A tyrosine, set in a loop among polar, charged and small nonpolar residues, is the most distinctive feature of the site studied here. The target was a pentapeptide repeat-containing protein from Eubacteriales, possibly a single domain of it, and the binder was a 118-residue nanobody.

Target sequence: MRMFEQEEYDGQDFAGLKEPEQQVEELKFHDCRFDGGDFSESVFKNCSFEKCRFTGARLGACRFEHCSIVNCTFQYAGLFAAVFEECKLTGTVFVGANTASIQIIGGDWSYTDLREMDFYKMELENINFRGADLNRAKLEKCRIKNCDFEGAMISGASFRQSDLRDSNLGATDILGADFRGARIDVQQAIDMARALGAKFEP

Starting nanobody: EVQLVESGGGLVQPGGSLRLSCAASGYTVGDNMMGWYRQAPGKGREFVAAIFVFGNTYYADSVKGRFTISRDNSKNTVYLQMNSLRAEDTAVYYCAALGEGPDDPDYWGQGTQVTVSS

Modelled complex:
Amino acid sequence: MRMFEQEEYDGQDFAGLKEPEQQVEELKFHDCRFDGGDFSESVFKNCSFEKCRFTGARLGACRFEHCSIVNCTFQYAGLFAAVFEECKLTGTVFVGANTASIQIIGGDWSYTDLREMDFYKMELENINFRGADLNRAKLEKCRIKNCDFEGAMISGASFRQSDLRDSNLGATDILGADFRGARIDVQQAIDMARALGAKFEP
Amino acid sequence: EVQLVESGGGLVQPGGSLRLSCAASGYTVGDNMMGWYRQAPGKGREFVAAIFVFGNTYYADSVKGRFTISRDNSKNTVYLQMNSLRAEDTAVYYCAALGEGPDDPDYWGQGTQVTVSS
Repeated sequence: MRMFEQEEYDGQDFAGLKEPEQQVEELKFHDCRFDGGDFSESVFKNCSFEKCRFTGARLGACRFEHCSIVNCTFQYAGLFAAVFEECKLTGTVFVGANTASIQIIGGDWSYTDLREMDFYKMELENINFRGADLNRAKLEKCRIKNCDFEGAMISGASFRQSDLRDSNLGATDILGADFRGARIDVQQAIDMARALGAKFEP
Repeated sequence: EVQLVESGGGLVQPGGSLRLSCAASGYTVGDNMMGWYRQAPGKGREFVAAIFVFGNTYYADSVKGRFTISRDNSKNTVYLQMNSLRAEDTAVYYCAALGEGPDDPDYWGQGTQVTVSS
């Protein structure tokens, strides 16, 4: 039996599996382990991962296109130059991952653990970050358009010199983050005034 | 059939502590996202805390630093440790199974009353 010849895998241990430069389409993985694996330069299209582990996996220059990656972990994974395009990542953990040059193209990143992640100079557009943990993340000099941060944790985060216009900062700890030099819109100015305890009564 | 049964509620003075428990059956706590919600008199139900499959936790701003969500997978139980309680914490507390996330819970417990009063 060749690897990944089935459509669905449940509870499988693929730790240390080396499958770089592969095209993987329309497969479902539930509670599978890819710890320490090598999938560098692989492309996953329309795949589903739920409760999967990629701890310490090599995923450099890999692509996830239209994938569901829910309740997974990439803790300590190598994600240099990886691309996530129109993916659902709810509940997924990135703590300690190498995310240098990562691209995020749309998608649902709600309730992800993105603490301390460095987004410096990134283009972030049409991304759902509702409830995401962005504590101490660096979102400096970013263009952040049509992103939803409703209820996201941003304490200690920096948005210095970023363009935030057209993005939602509702229900965030605005006073806990650094917005020096940021470009903001009218609604964001209202949110900031309310965070200071002002009553905005037009 | 999924059942979530809360316990540990009661009457406590301001500054006191309570620990809520949620025992699950027909549903594996360690394999799923679990959360706590509350509903104060005259208010809608609001998010309190969540714990996700790999142990990442999320808290409402109003409870950060005072409440801790945890779980014991061997007992199939989720906990909410509530410290430094205030009158505004008075509510019915609900355990929930979160399915696809805290915005759309799949299953609810019956609730346990917490009353903070001098």

All structures and effects on binding were computed, and none was measured. Numbering is sequential along each chain and follows no antibody scheme. Every mutation was made in the nanobody and compared with the running best, initially the starting design.

## Round 1: F52I

F52I decreased predicted affinity. In CDR2, F52 had rested against target G91 and Y111, whereas the isoleucine variant could not be placed reliably on the target. A flat ring may fit against a glycine and a tyrosine better than a branched side chain does.

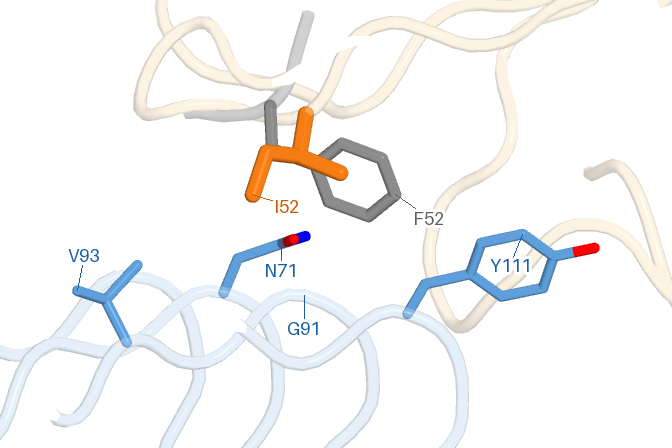
F52I near target N71, G91, V93 and Y111, with the old side chain in gray, the new one in orange and target residues in blue. In every panel, a dashed line is a polar contact in that particular model; the discussion ignores those that don't recur across predictions.

## Round 2: E100D

E100D left predicted affinity about the same. The CDR3 glutamate had formed a salt bridge with target K88. The shorter aspartate made a backbone hydrogen bond to that lysine instead, and binder D103 lost its hydrogen bond to target Y111. Neither lost contact appeared essential, and E100 was retained.

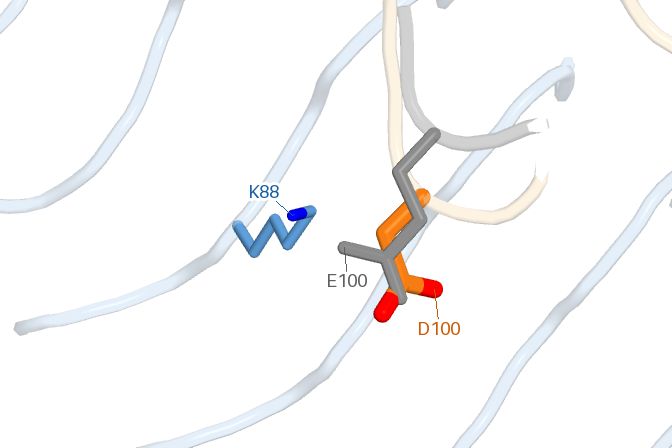
E100D beside target K88.

## Round 3: F54H

Predicted affinity fell sharply with F54H. The CDR2 phenylalanine had lain across target K51, R53, N71, C72 and T73, and with histidine no dependable binding mode emerged. Although this patch is largely polar, its backbone and side-chain carbons may favor a larger, nonpolar ring.

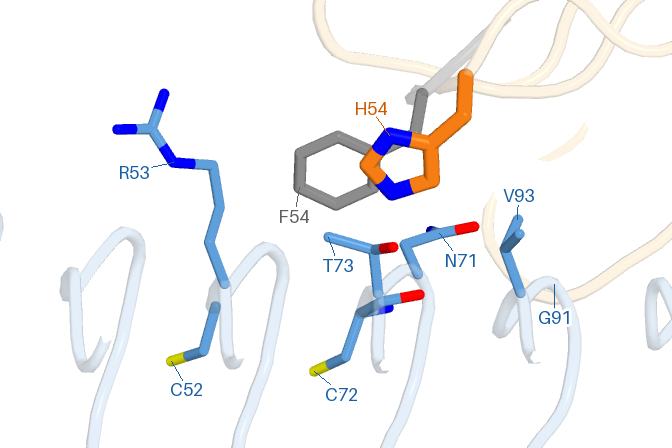
F54H among target C52, R53, N71, C72, T73, G91 and V93.

## Round 4: F54L

F54L also brought a large predicted loss, and the arrangement of the complex was again uncertain. Leucine is hydrophobic but lacks the broad, flat face that phenylalanine had presented to the target patch around N71. Hydrophobicity alone therefore seemed insufficient.

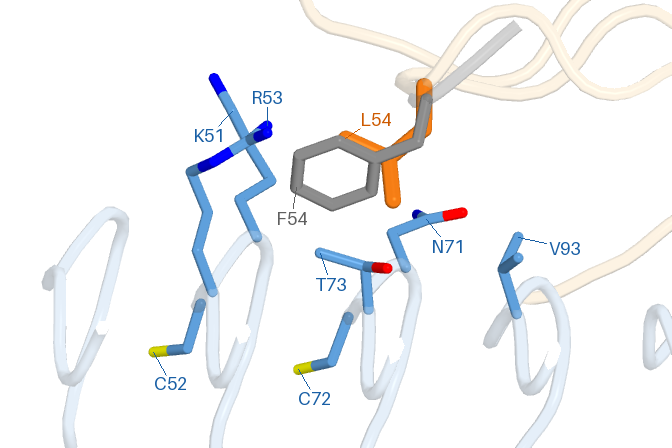
F54L among target K51, C52, R53, N71, C72, T73 and V93.

## Round 5: Y58L

Y58L made little difference to predicted affinity. In CDR2, Y58 had hydrogen-bonded to the backbone of target Y111 and D113 and packed against D133 and M153. Leucine kept only nonpolar contact, with Y111 and M153, while binder F54 lost touch with target N71. The tyrosine's hydrogen bonds apparently added little net benefit, but the mutation was not kept.

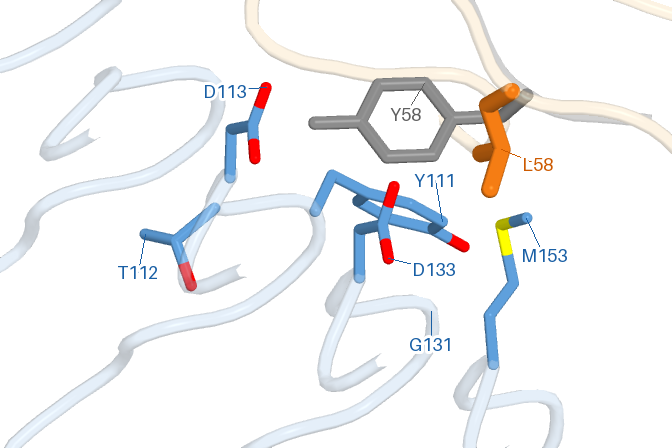
Y58L with target Y111, T112, D113, G131, D133 and M153.

## Round 6: D31R

D31R was predicted to strengthen binding and was carried forward. This CDR1 position kept its backbone hydrogen bond to target K51, and the arginine added a salt bridge to the target's own D31. The mutation both removed a negative charge near an acidic target residue and supplied a positive one, so either effect could have been responsible.

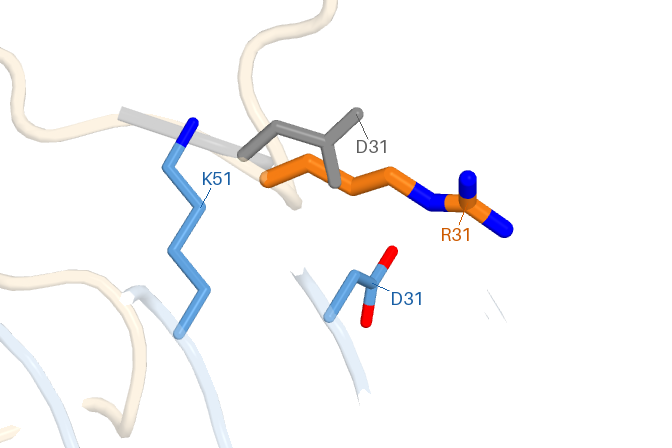
Binder mutation D31R opposite target D31 and K51.

## Round 7: Y59I

Y59I produced a large predicted gain and joined D31R in the running best. The CDR2 tyrosine had made no consistent contact with the target, and isoleucine only grazed target M153. Two binder framework residues gained contacts, however: F47 with target Y111, and D61 with target D173. The benefit was probably indirect, perhaps a change in how this face of the nanobody settled onto the target.

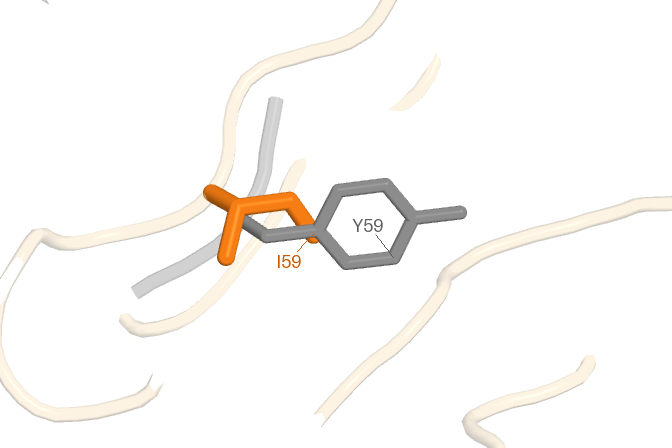
Y59I, with no target residue near enough to be drawn.

## Round 8: Y58W

Predicted affinity decreased with Y58W. Tryptophan preserved the packing that tyrosine now made on target Y111, G131 and M153, and added hydrogen bonds to the backbone of G131 and G151. Nearby, binder K64 lost a salt bridge to target D173, and binder D61 exchanged its close, like-charged contact with D173 for a hydrogen bond to that residue's backbone. The bulkier ring may have displaced the framework at a cost the new bonds did not repay.

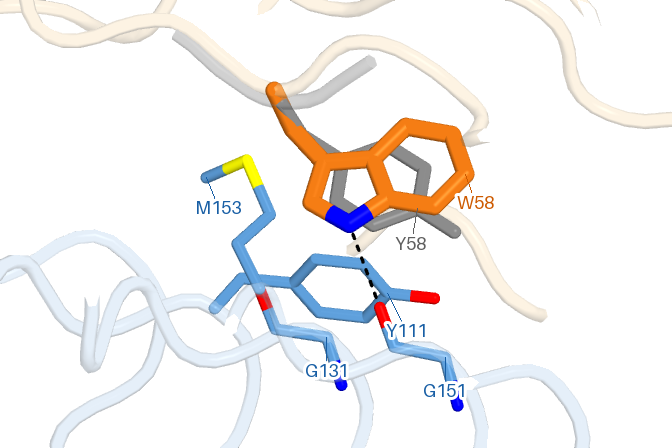
Y58W with target Y111, G131, G151 and M153.

## Round 9: R31T

With R31T, predicted affinity was essentially unchanged. Threonine kept the backbone hydrogen bond to target K51 but gave up the salt bridge to target D31. Because a neutral residue did about as well as arginine, the gain in round 6 probably came mainly from removing the binder's aspartate. R31 stayed in the running best.

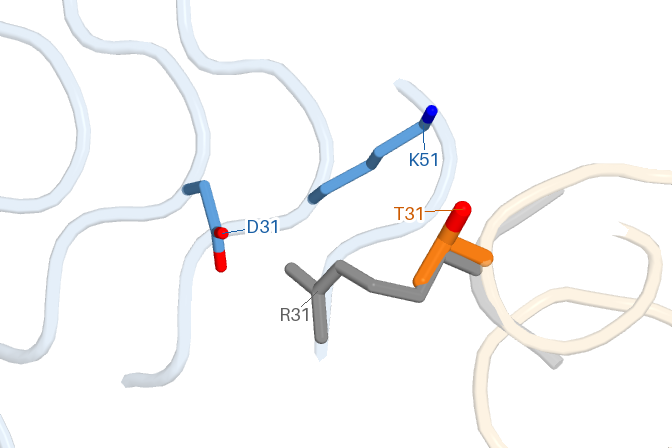
R31T opposite target D31 and K51.

## Round 10: E100D

Repeated in the updated design, E100D again gave no appreciable predicted gain or loss. Here the glutamate had only brushed target K88 and T90, and the aspartate sat near the like charge of target E50. With both acidic and basic target residues nearby, neither side-chain length seemed to have an advantage, and E100 remained.

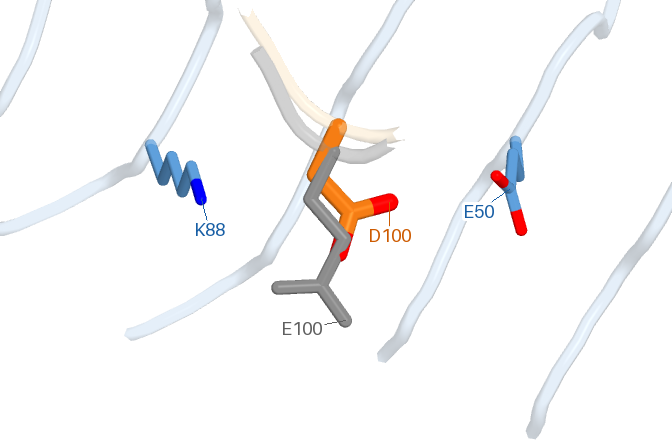
E100D with target E50 and K88.

## Round 11: F54E

F54E was predicted to weaken binding greatly. Phenylalanine had covered target K51, C52, R53, N71, C72 and T73, while the glutamate variant yielded no trustworthy complex. An acid might seem suited to the lysine and arginine, but any charge attraction evidently failed to replace the ring's packing.

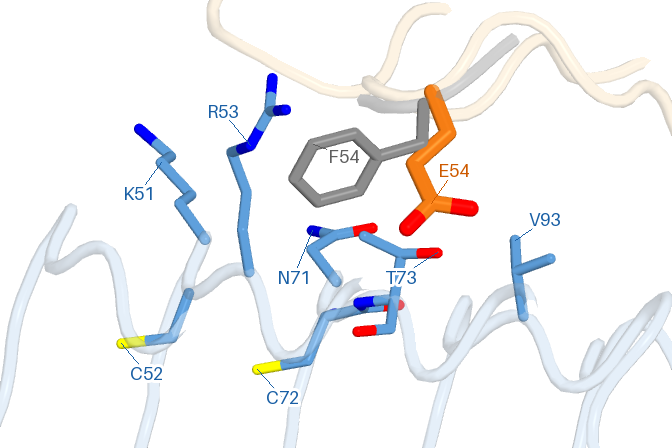
F54E laid onto the earlier design's pose, with target K51, C52, R53, N71, C72, T73 and V93.

## Round 12: F54H

F54H caused a large predicted loss in this background too. This time its contacts could be modelled: histidine hydrogen-bonded to the backbone of target N71 and packed on C72, T73 and V93, but no longer reached K51, C52 or R53. Binder N56 also lost its contacts with target G91 and V93. The new hydrogen bond seemed a poor exchange for broad coverage of the patch.

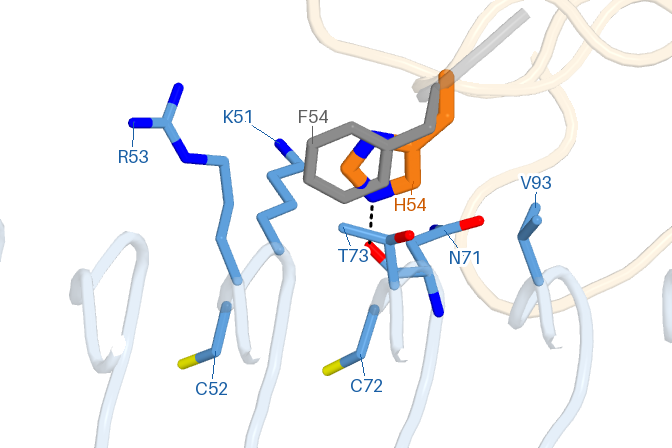
F54H among target K51, C52, R53, N71, C72, T73 and V93.

## Round 13: N56G

N56G lowered predicted affinity. The CDR2 asparagine had hydrogen-bonded to the backbone of target G91 and packed against V93 and D113, whereas glycine made only marginal contact with D113. Binder M33 and V53 lost their packing on target N71 and K51, respectively. CDR3 gained contacts with target V70 and N71, although binder E100 also approached the acidic target E50. Removing the side chain probably cost an anchor and may have loosened the loop.

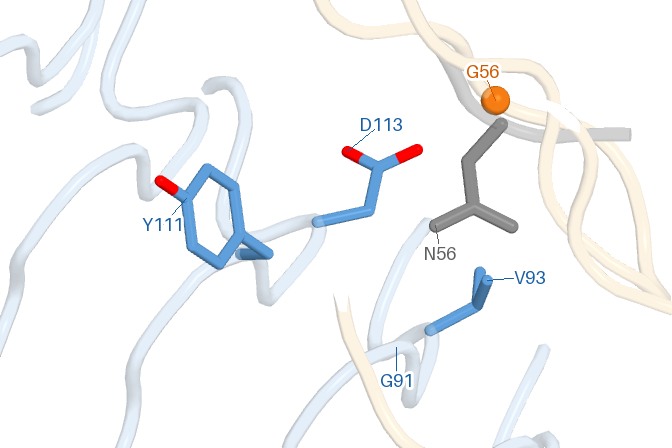
N56G with target G91, V93, Y111 and D113.

## Round 14: F52L

Predicted affinity dropped steeply with F52L. Leucine still touched target Y111 but lost the contact with G91. Binder F47 came away from target Y111, and binder V53 and F54 from target K51. New contacts from binder F54, N56 and Y58 did not compensate. Together with round 1, this suggested that the ring at position 52 helps seat the surrounding interface.

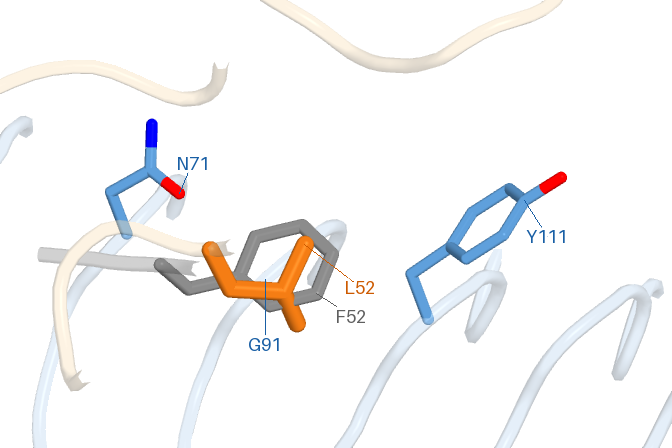
F52L near target N71, G91 and Y111.

## Round 15: P102L

P102L resulted in a predicted loss. Proline and leucine both packed on target Y111 from CDR3, so the local contact did not explain the difference. The framework contacts gained in round 7, binder F47 with target Y111 and binder D61 with target D173, disappeared. The compact, rigid proline may have left room for the framework to approach.

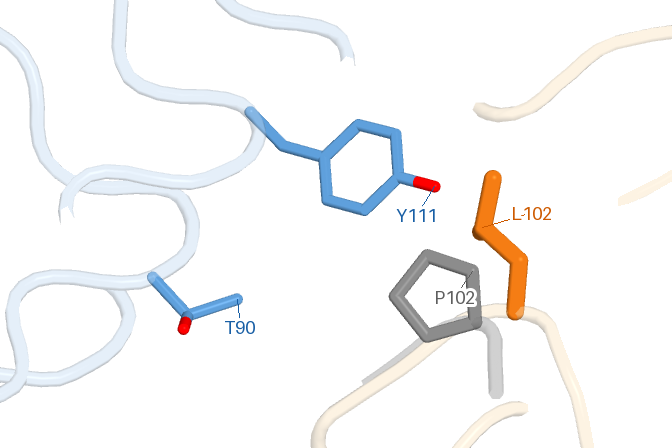
P102L beside target T90 and Y111.

## Round 16: M33A

Predicted affinity rose with M33A, which was carried forward. The CDR1 methionine had packed on target N71, and alanine made only slight contact with it. Binder G99 in CDR3, however, gained a backbone hydrogen bond to N71. Trimming the long, flexible side chain may have given CDR3 access to the asparagine.

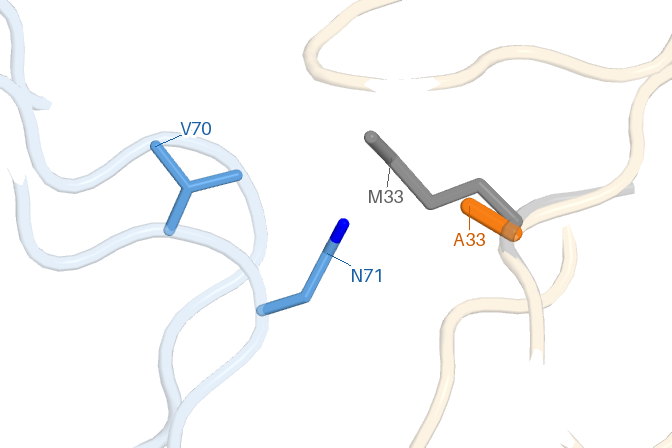
M33A near target V70 and N71.

## Round 17: F54Q

F54Q was predicted to weaken binding. Like histidine, glutamine hydrogen-bonded to the backbone of target N71 and packed on C72, T73 and V93, giving up the phenylalanine's contacts with K51, C52 and R53. A like-charge contact between binder D61 and target D173 also disappeared. Reduced coverage of the patch was again the likely cause, and F54 was retained.

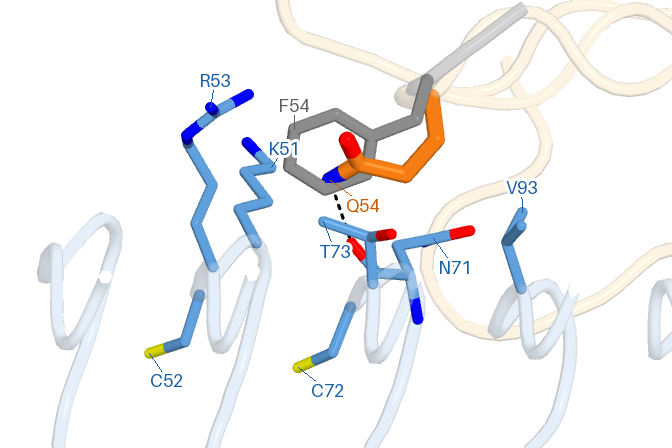
F54Q among target K51, C52, R53, N71, C72, T73 and V93.

## Final design and target preferences

The best design overall was D31R/M33A/Y59I. Its interface was modelled with confidence, and its predicted affinity was far higher than that of the starting nanobody.

Final nanobody: EVQLVESGGGLVQPGGSLRLSCAASGYTVGRNAMGWYRQAPGKGREFVAAIFVFGNTYIADSVKGRFTISRDNSKNTVYLQMNSLRAEDTAVYYCAALGEGPDDPDYWGQGTQVTVSS

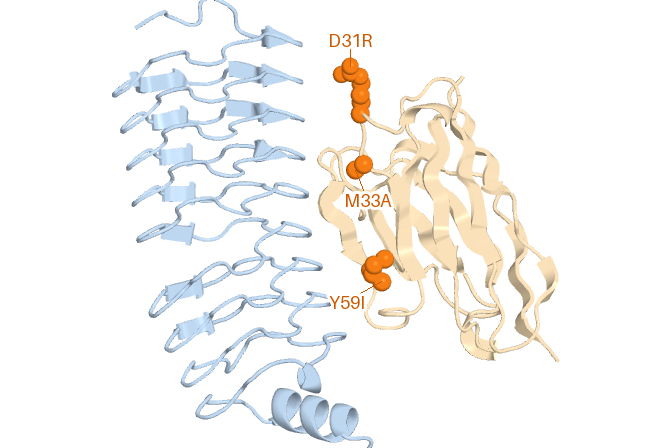
The whole final complex, with the target in pale blue, the binder in pale orange and side chains that differ from the start as orange spheres.

The predictions favored an interface built on two CDR2 phenylalanines: F54 across target K51 to R53 and N71 to T73, and F52 against target G91 and Y111. Every replacement tried at either position lowered predicted affinity. They also favored keeping N56 to bond with the target backbone at G91, and P102 to flank target Y111 alongside framework F47.

Around this core, the preferred binder residues were arginine or threonine rather than aspartate at position 31, a small alanine at 33 near target N71, and isoleucine at 59, which seemed to act through framework contacts. Position 58 tolerated tyrosine or leucine, and position 100 either acid.

The predictions argued against an acid facing target D31, tryptophan at binder position 58, and any trade of the phenylalanines' packing for aliphatic contact, a hydrogen bond or a charge. On this surface, well-fitted rings appeared to matter more than additional polar bonds.